# Mutating a nanobody against a helical face of a bacterial peroxidase

The site on this bacterial peroxidase posed a mixed chemical problem. Its helices presented tyrosines and small nonpolar side chains beside a stretch crowded with lysine, arginine and acidic residues. A binder covering both had to bury hydrophobic surface while compensating the charged groups for the water they lost.

Target sequence: MLAVAKDYRSATITPSEKVMLYYAEKLTTEPASIKERDIGALRKAGFSDRDIFDINQIAAYFNYVNRIADGLGVQLES

Starting nanobody (VHH): QVQLVESGGGLVQAGGSLRLSCAVSGRTSDDYDLGWFRQAPGKEREFVATILDTFPVALYADSVKGRFTISRDTAKNMVFLQMNSLKIEDTALYYCAVDTDWPGGGPDDTSGYDYWGQGTQVTVSS

Co-folded model of the target and the binder:
């Protein structure tokens, strides 16, 4: 829930960036629960449709990479 | 079907504080975002603050950041706007509005709000 807000870097995150990170977290952990109101929250935070597309694509890319690594038993470098 | 009643407005000296309340009643409706807007005489209605439902984030207009705080009491179906360090330019009719099912546009897009209250007057004197 607030794990993203408690991230070390979140102390300097703007409210709009918090909305983006909450969306990305939801897309990561509960993708089936994404609703149009989640997109609406991004719009109210000031993100354009192009921004929202980029946020979605970046989050999905990291999920793709993580699932491939986990599924093959490969440890990703951090 | 949703009804909004604002209260807490009044006359206050510059530098003072007021707390506005918005009581939300009527529908059992589930999720809603609530926004505060204001309109000064001769000006267009402007965004003040919103509290989102789906993510726990409050958003503020630049002109009120650091002075105003929006909060929600879900159990009582009420939303509050704490207004500190009030300035003469904060004088306006303050409205609460809810967005129940339209995803809406950006923060200043009033077309996304389905229901509006009648407003409560805030007057800041020198």

Numbering is sequential along each chain, rather than by an antibody scheme. All structures and outcomes came from comparing computed models, and nothing was measured. Every mutation was on the nanobody, and each variant was built from and compared with the best design so far, called the template.

## T54→E + D99→Y

T54 in CDR2 hydrogen-bonded to target D38, while D99 in CDR3 made salt bridges with target R37 and K44 and a backbone hydrogen bond to R37. The pair was predicted to be a large setback and was discarded. No reliable binding pose emerged. Putting an acid near D38 and removing one from the basic residues could both have hurt, but their effects could not be separated.

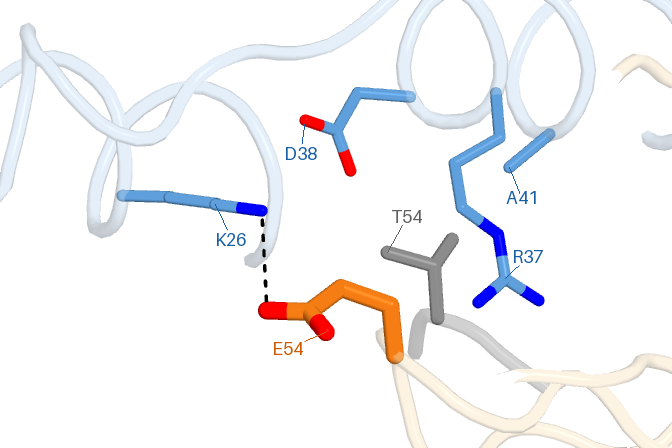
T54→E near target R37 and D38, with the old side chain in gray, the new one in orange and target residues in blue. Throughout, dashed lines are the polar contacts of just the one model drawn; the text goes by what most predictions agree on, which may be fewer bonds.

## T54→S

This mutation kept the hydroxyl of T54, the partner of target D38, and removed its methyl group. The variant was predicted to bind better and became the template. S54 retained the hydrogen bond and also packed against D38, while binder D53 gained contact with target R37. The smaller side chain probably let the loop settle closer.

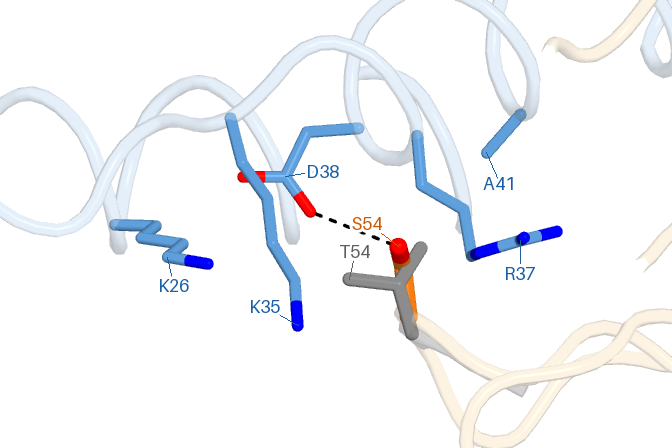
T54→S with target R37, D38 and A41.

## Y32→Q

Y32 in CDR1 only grazed target R37. With glutamine there, predicted binding stayed level, and the template was kept. Q32 was just as peripheral, suggesting that the ring added little. Binder D53 lost its packing on R37 at no evident cost.

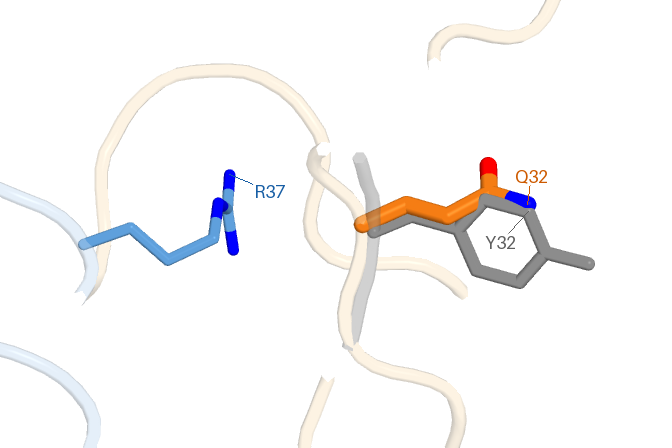
Y32→Q beside target R37.

## G104→Y

G104 in CDR3 lay at the fringe of target R43. The variant's computed affinity matched the template's, so it was not adopted. Tyrosine can stack against arginine, but this one hardly reached R43.

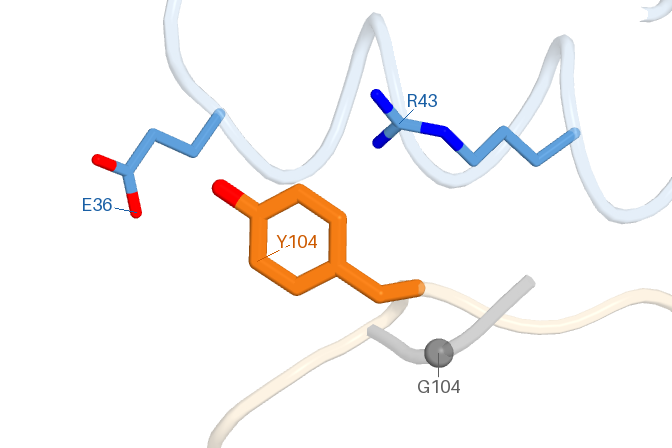
G104→Y with target E36 and R43.

## G104→D

Here the same glycine, marginally in contact with target R43, became an acid. Modelled binding persisted essentially unchanged, and glycine stayed. D104 formed no salt bridge with R43. Elsewhere, binder D101 gained a backbone hydrogen bond to target R37 and D99 lost its salt bridge to it, changes that may have offset each other.

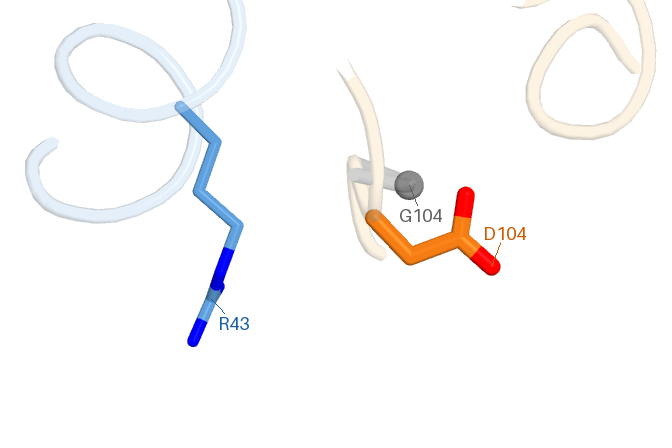
G104→D beside target R43.

## W102→G + P103→H

In CDR3, W102 packed against target E36 and P103 against target G40. The double mutation was a predicted improvement and was carried forward. H103 took over the contact with E36, G102 only skimmed the surface, and binder D99 lost its salt bridge to target R37. Shedding a bulky ring and a rigid proline may have let the loop fit better, though neither mutation could be credited alone.

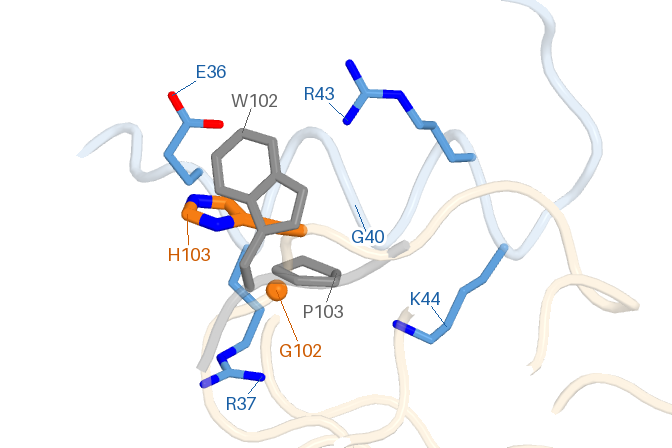
W102→G + P103→H with target E36, R37 and G40.

## P107→A

P107 in CDR3 rested against target K44. The alanine variant was expected to bind better and became the new template. A107 kept the packing and added a hydrogen bond between its backbone and that of K44. Proline lacks an amide hydrogen, so restoring that donor was a plausible source of the gain.

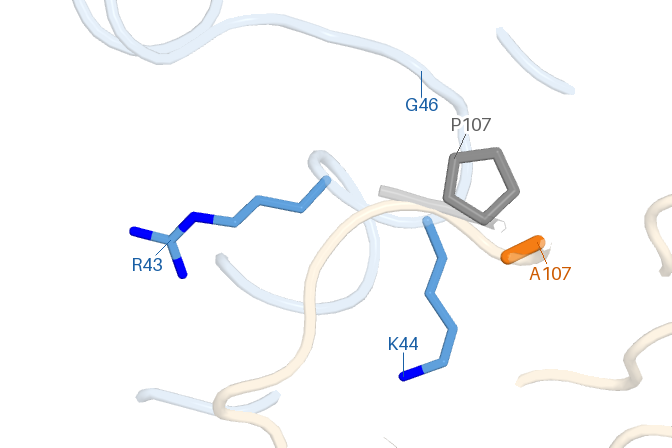
P107→A with target R43, K44 and G46.

## D53→E

By now D53 in CDR2 both packed against target R37 and formed a salt bridge with it. With the acid one carbon longer, predicted binding held steady, and aspartate was retained. E53 kept the packing without the salt bridge, suggesting that this ion pair contributed little.

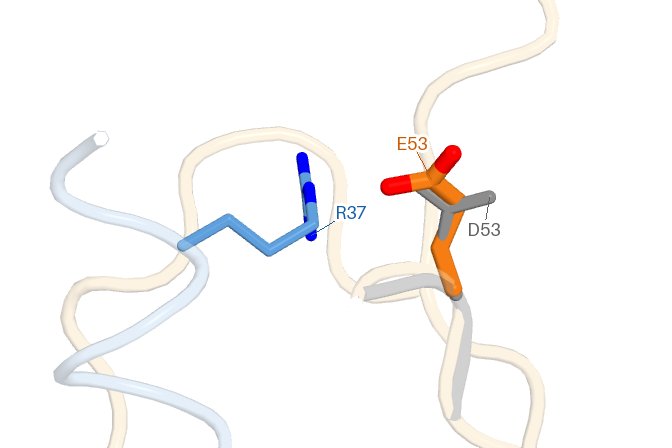
D53→E beside target R37.

## D33→W

D33 in CDR1 formed salt bridges with target R37 and K44 and packed against the latter. Computed affinity fell far below the template's, and the variant was rejected. W33 packed on target R37, G40 and K44, but both salt bridges disappeared. Binder D30 and G102 gained backbone hydrogen bonds, while D31, D53 and L59 each lost a contact. The indole probably left two positive charges poorly compensated and displaced its neighbors.

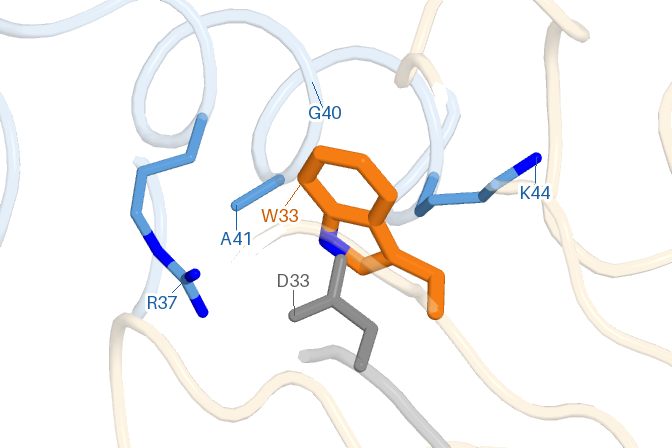
W replacing D33, with target R37, G40, A41 and K44.

## Y32→L + G105→R

Y32 had only slight contact with target R37, as did G105 in CDR3 with target R43 and K44. With both mutations, modelled binding weakened, so neither was kept. L32 stayed peripheral, and R105 and H103 gained backbone hydrogen bonds to target K44 and R43, respectively. However, binder L52 and L59 lost packing on target A41 and A45, and D99 lost its backbone bond to R37. An added cation may have suited this basic patch poorly, but its effect was not isolated.

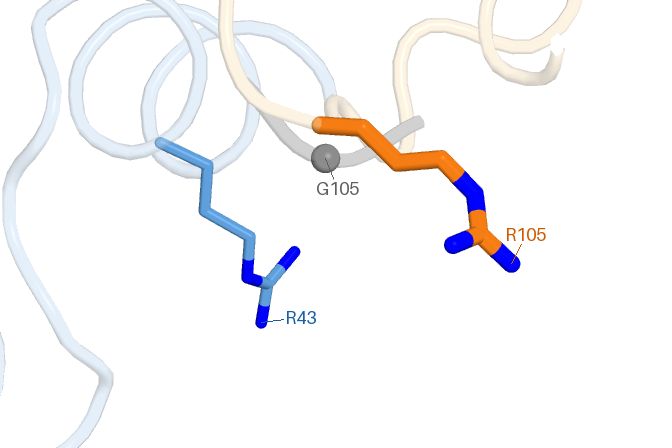
G105→R beside target R43.

## H103→L

H103 packed against target E36. Leucine was predicted to be a wash, and histidine stayed. L103 made the same contact, so the imidazole's polarity seemed unnecessary. A backbone hydrogen bond to target R37 passed from binder D99 to D101.

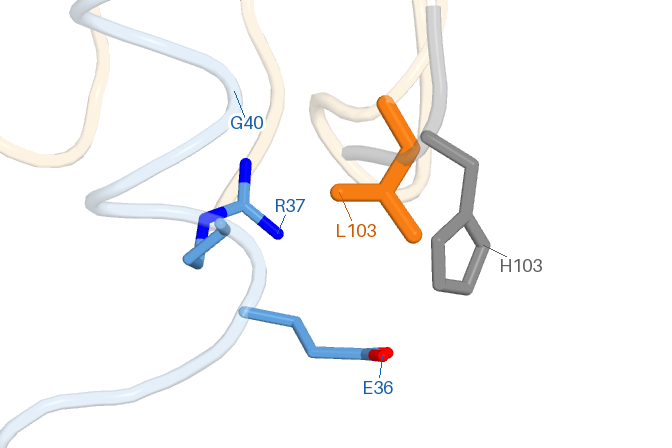
H103→L with target E36, R37 and G40.

## Y113→E

Y113 in CDR3 lay against target K44. The glutamate variant was predicted to bind far worse and was dropped. Despite its complementary charge, E113 scarcely contacted the lysine. Binder D33 also lost its packing on K44 and its salt bridge to target R37, and D53 lost its packing on R37. The ring had probably helped hold K44 in place, and a second acid may have disturbed D33.

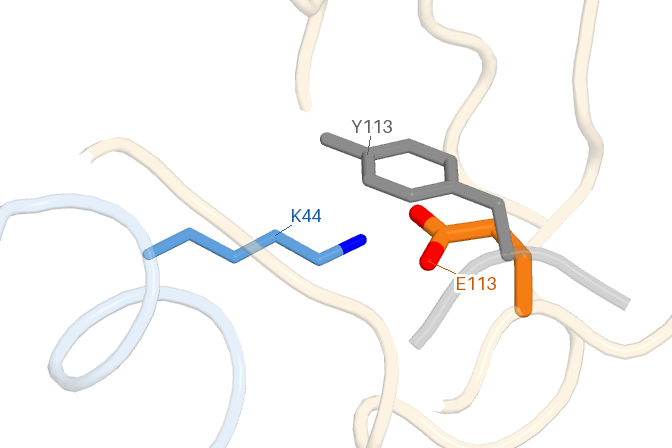
Y113→E beside target K44.

## L59→Q

L59 in CDR2 packed against target P15, K44 and A45. With glutamine, predicted binding dropped, and leucine was kept. Q59 still touched P15 and hydrogen-bonded to the K44 backbone, but no longer packed on K44 or A45. The new bond apparently did not repay the lost nonpolar contact.

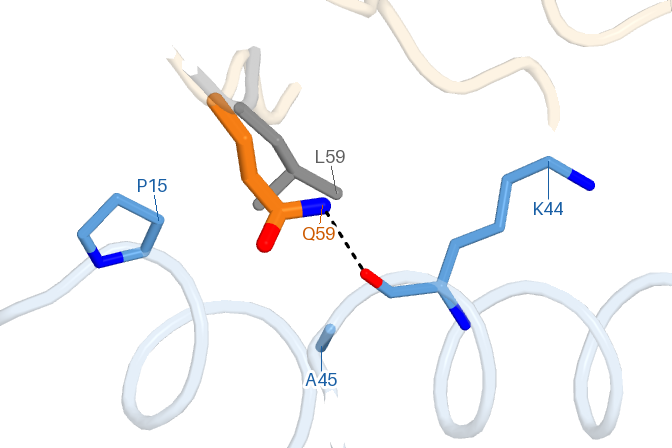
L59→Q with target P15, K44 and A45.

## G106→D

G106 in CDR3 brushed target R43 and K44. Computed affinity was about equal to the template's, which stayed in place. D106 made only glancing contact with those residues and target G46. Without a salt bridge, the added charge seemed to offer little.

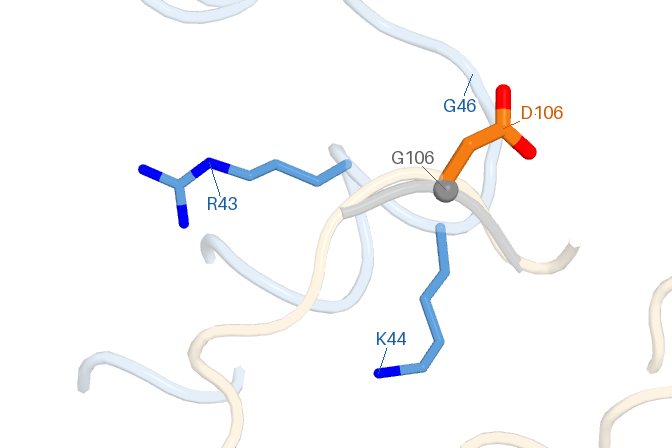
G106→D with target R43, K44 and G46.

## G104→D in the altered CDR3

G104 still sat at the edge of target R43, but the loop now carried G102, H103 and A107. In this setting, aspartate weakened the predicted binding and was not kept. D104 packed against R43 and formed a salt bridge with it, while binder H103 lost contact with target E36. Reaching the arginine may have pulled the loop out of position. Since the same mutation had been neutral earlier, its effect appeared to depend on its neighbors.

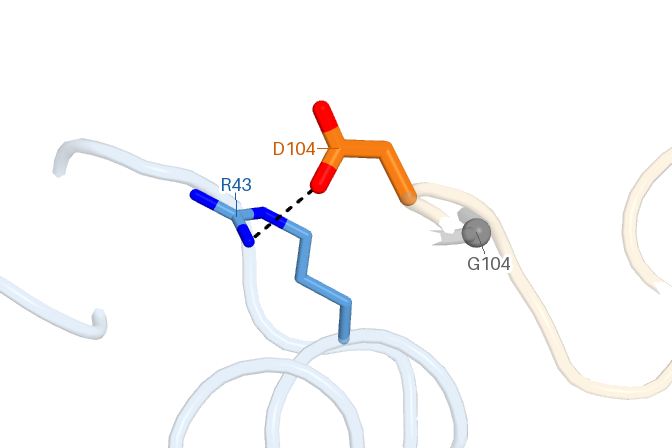
G104→D next to target R43.

## P56→D

P56 in CDR2 packed against the ring of target Y22. Aspartate was a predicted setback and was discarded. D56 made no consistent target contact, and binder V57 lost its packing on target K18, although D31 gained some on target R37. A charged side chain was probably a poor substitute for proline against an aromatic ring.

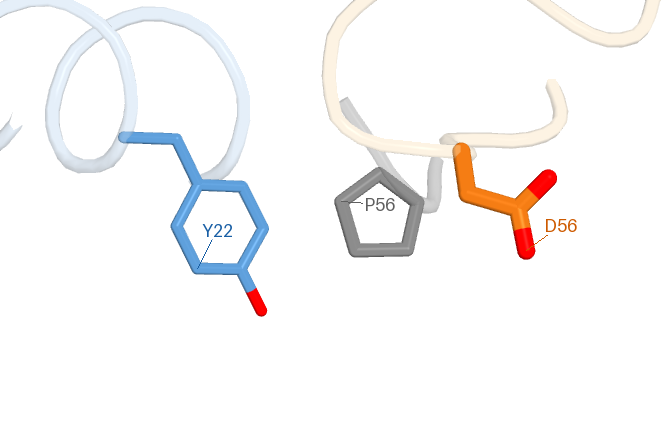
P56→D beside target Y22.

## P56→G

This time the proline resting on target Y22 became glycine. The variant was expected to bind worse, so proline stayed. G56 had no lasting contact either, and binder V57 and D31 changed as they had with aspartate. That shared pattern pointed to the loss of proline's packing and rigidity, more than to charge.

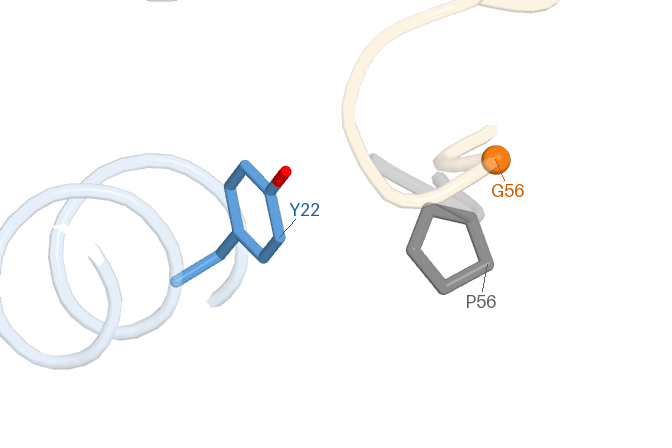
P56→G beside target Y22.

## S54→G

In this template, S54 hydrogen-bonded to target D38, packed against it, and also bonded to the backbones of target R37 and D38. With glycine, predicted binding dropped steeply, and serine was retained. G54 kept no stable contact. Together with the threonine result, this suggested that the position needed a hydroxyl with little surrounding bulk.

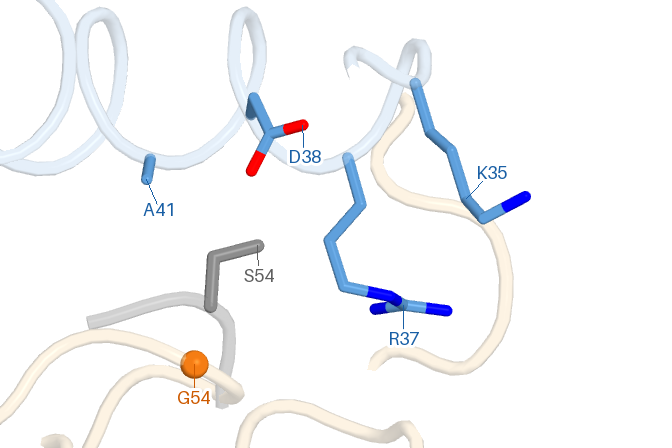
S54→G with target R37, D38 and A41.

## The resulting design

The best design carried T54→S + W102→G + P103→H + P107→A. It was predicted to bind far better than the starting nanobody, with a confidently modelled interface.

Final sequence: QVQLVESGGGLVQAGGSLRLSCAVSGRTSDDYDLGWFRQAPGKEREFVATILDSFPVALYADSVKGRFTISRDTAKNMVFLQMNSLKIEDTALYYCAVDTDGHGGGADDTSGYDYWGQGTQVTVSS

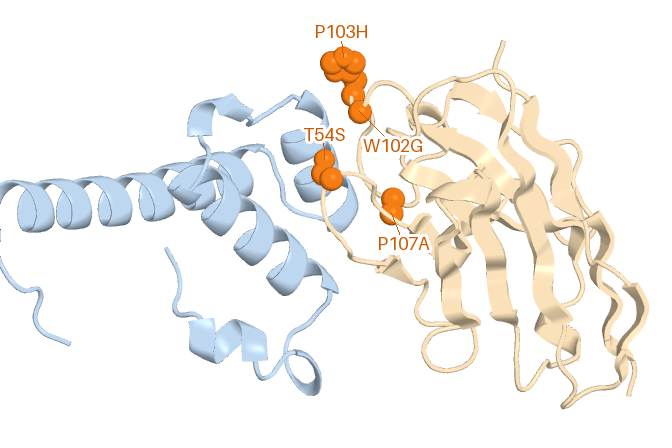
The final complex, with the target in pale blue, the binder in pale orange and side chains that differ from the start as orange spheres.

## What this target wanted from a binder

Around target R37, D38 and K44, the predictions favored precisely placed groups. These were an acid at binder position 33 bridging both cations, serine at 54 against D38, and tyrosine at 113 against K44. Alanine at 107 added a backbone hydrogen bond. The G102 and H103 pair was preferred to the original, with leucine serving equally well at 103.

On the nonpolar side, the models favored proline at binder position 56 against target Y22, and leucine at 59 across target P15, K44 and A45. Binder L52, F55 and V57 completed that packing, though they were never varied.

The predictions argued against tryptophan at binder position 33, glycine at 54, and trading packed side chains for polar ones. Acids added near the basic patch, at 104, 106 and 113, brought no predicted gain, even when a salt bridge formed.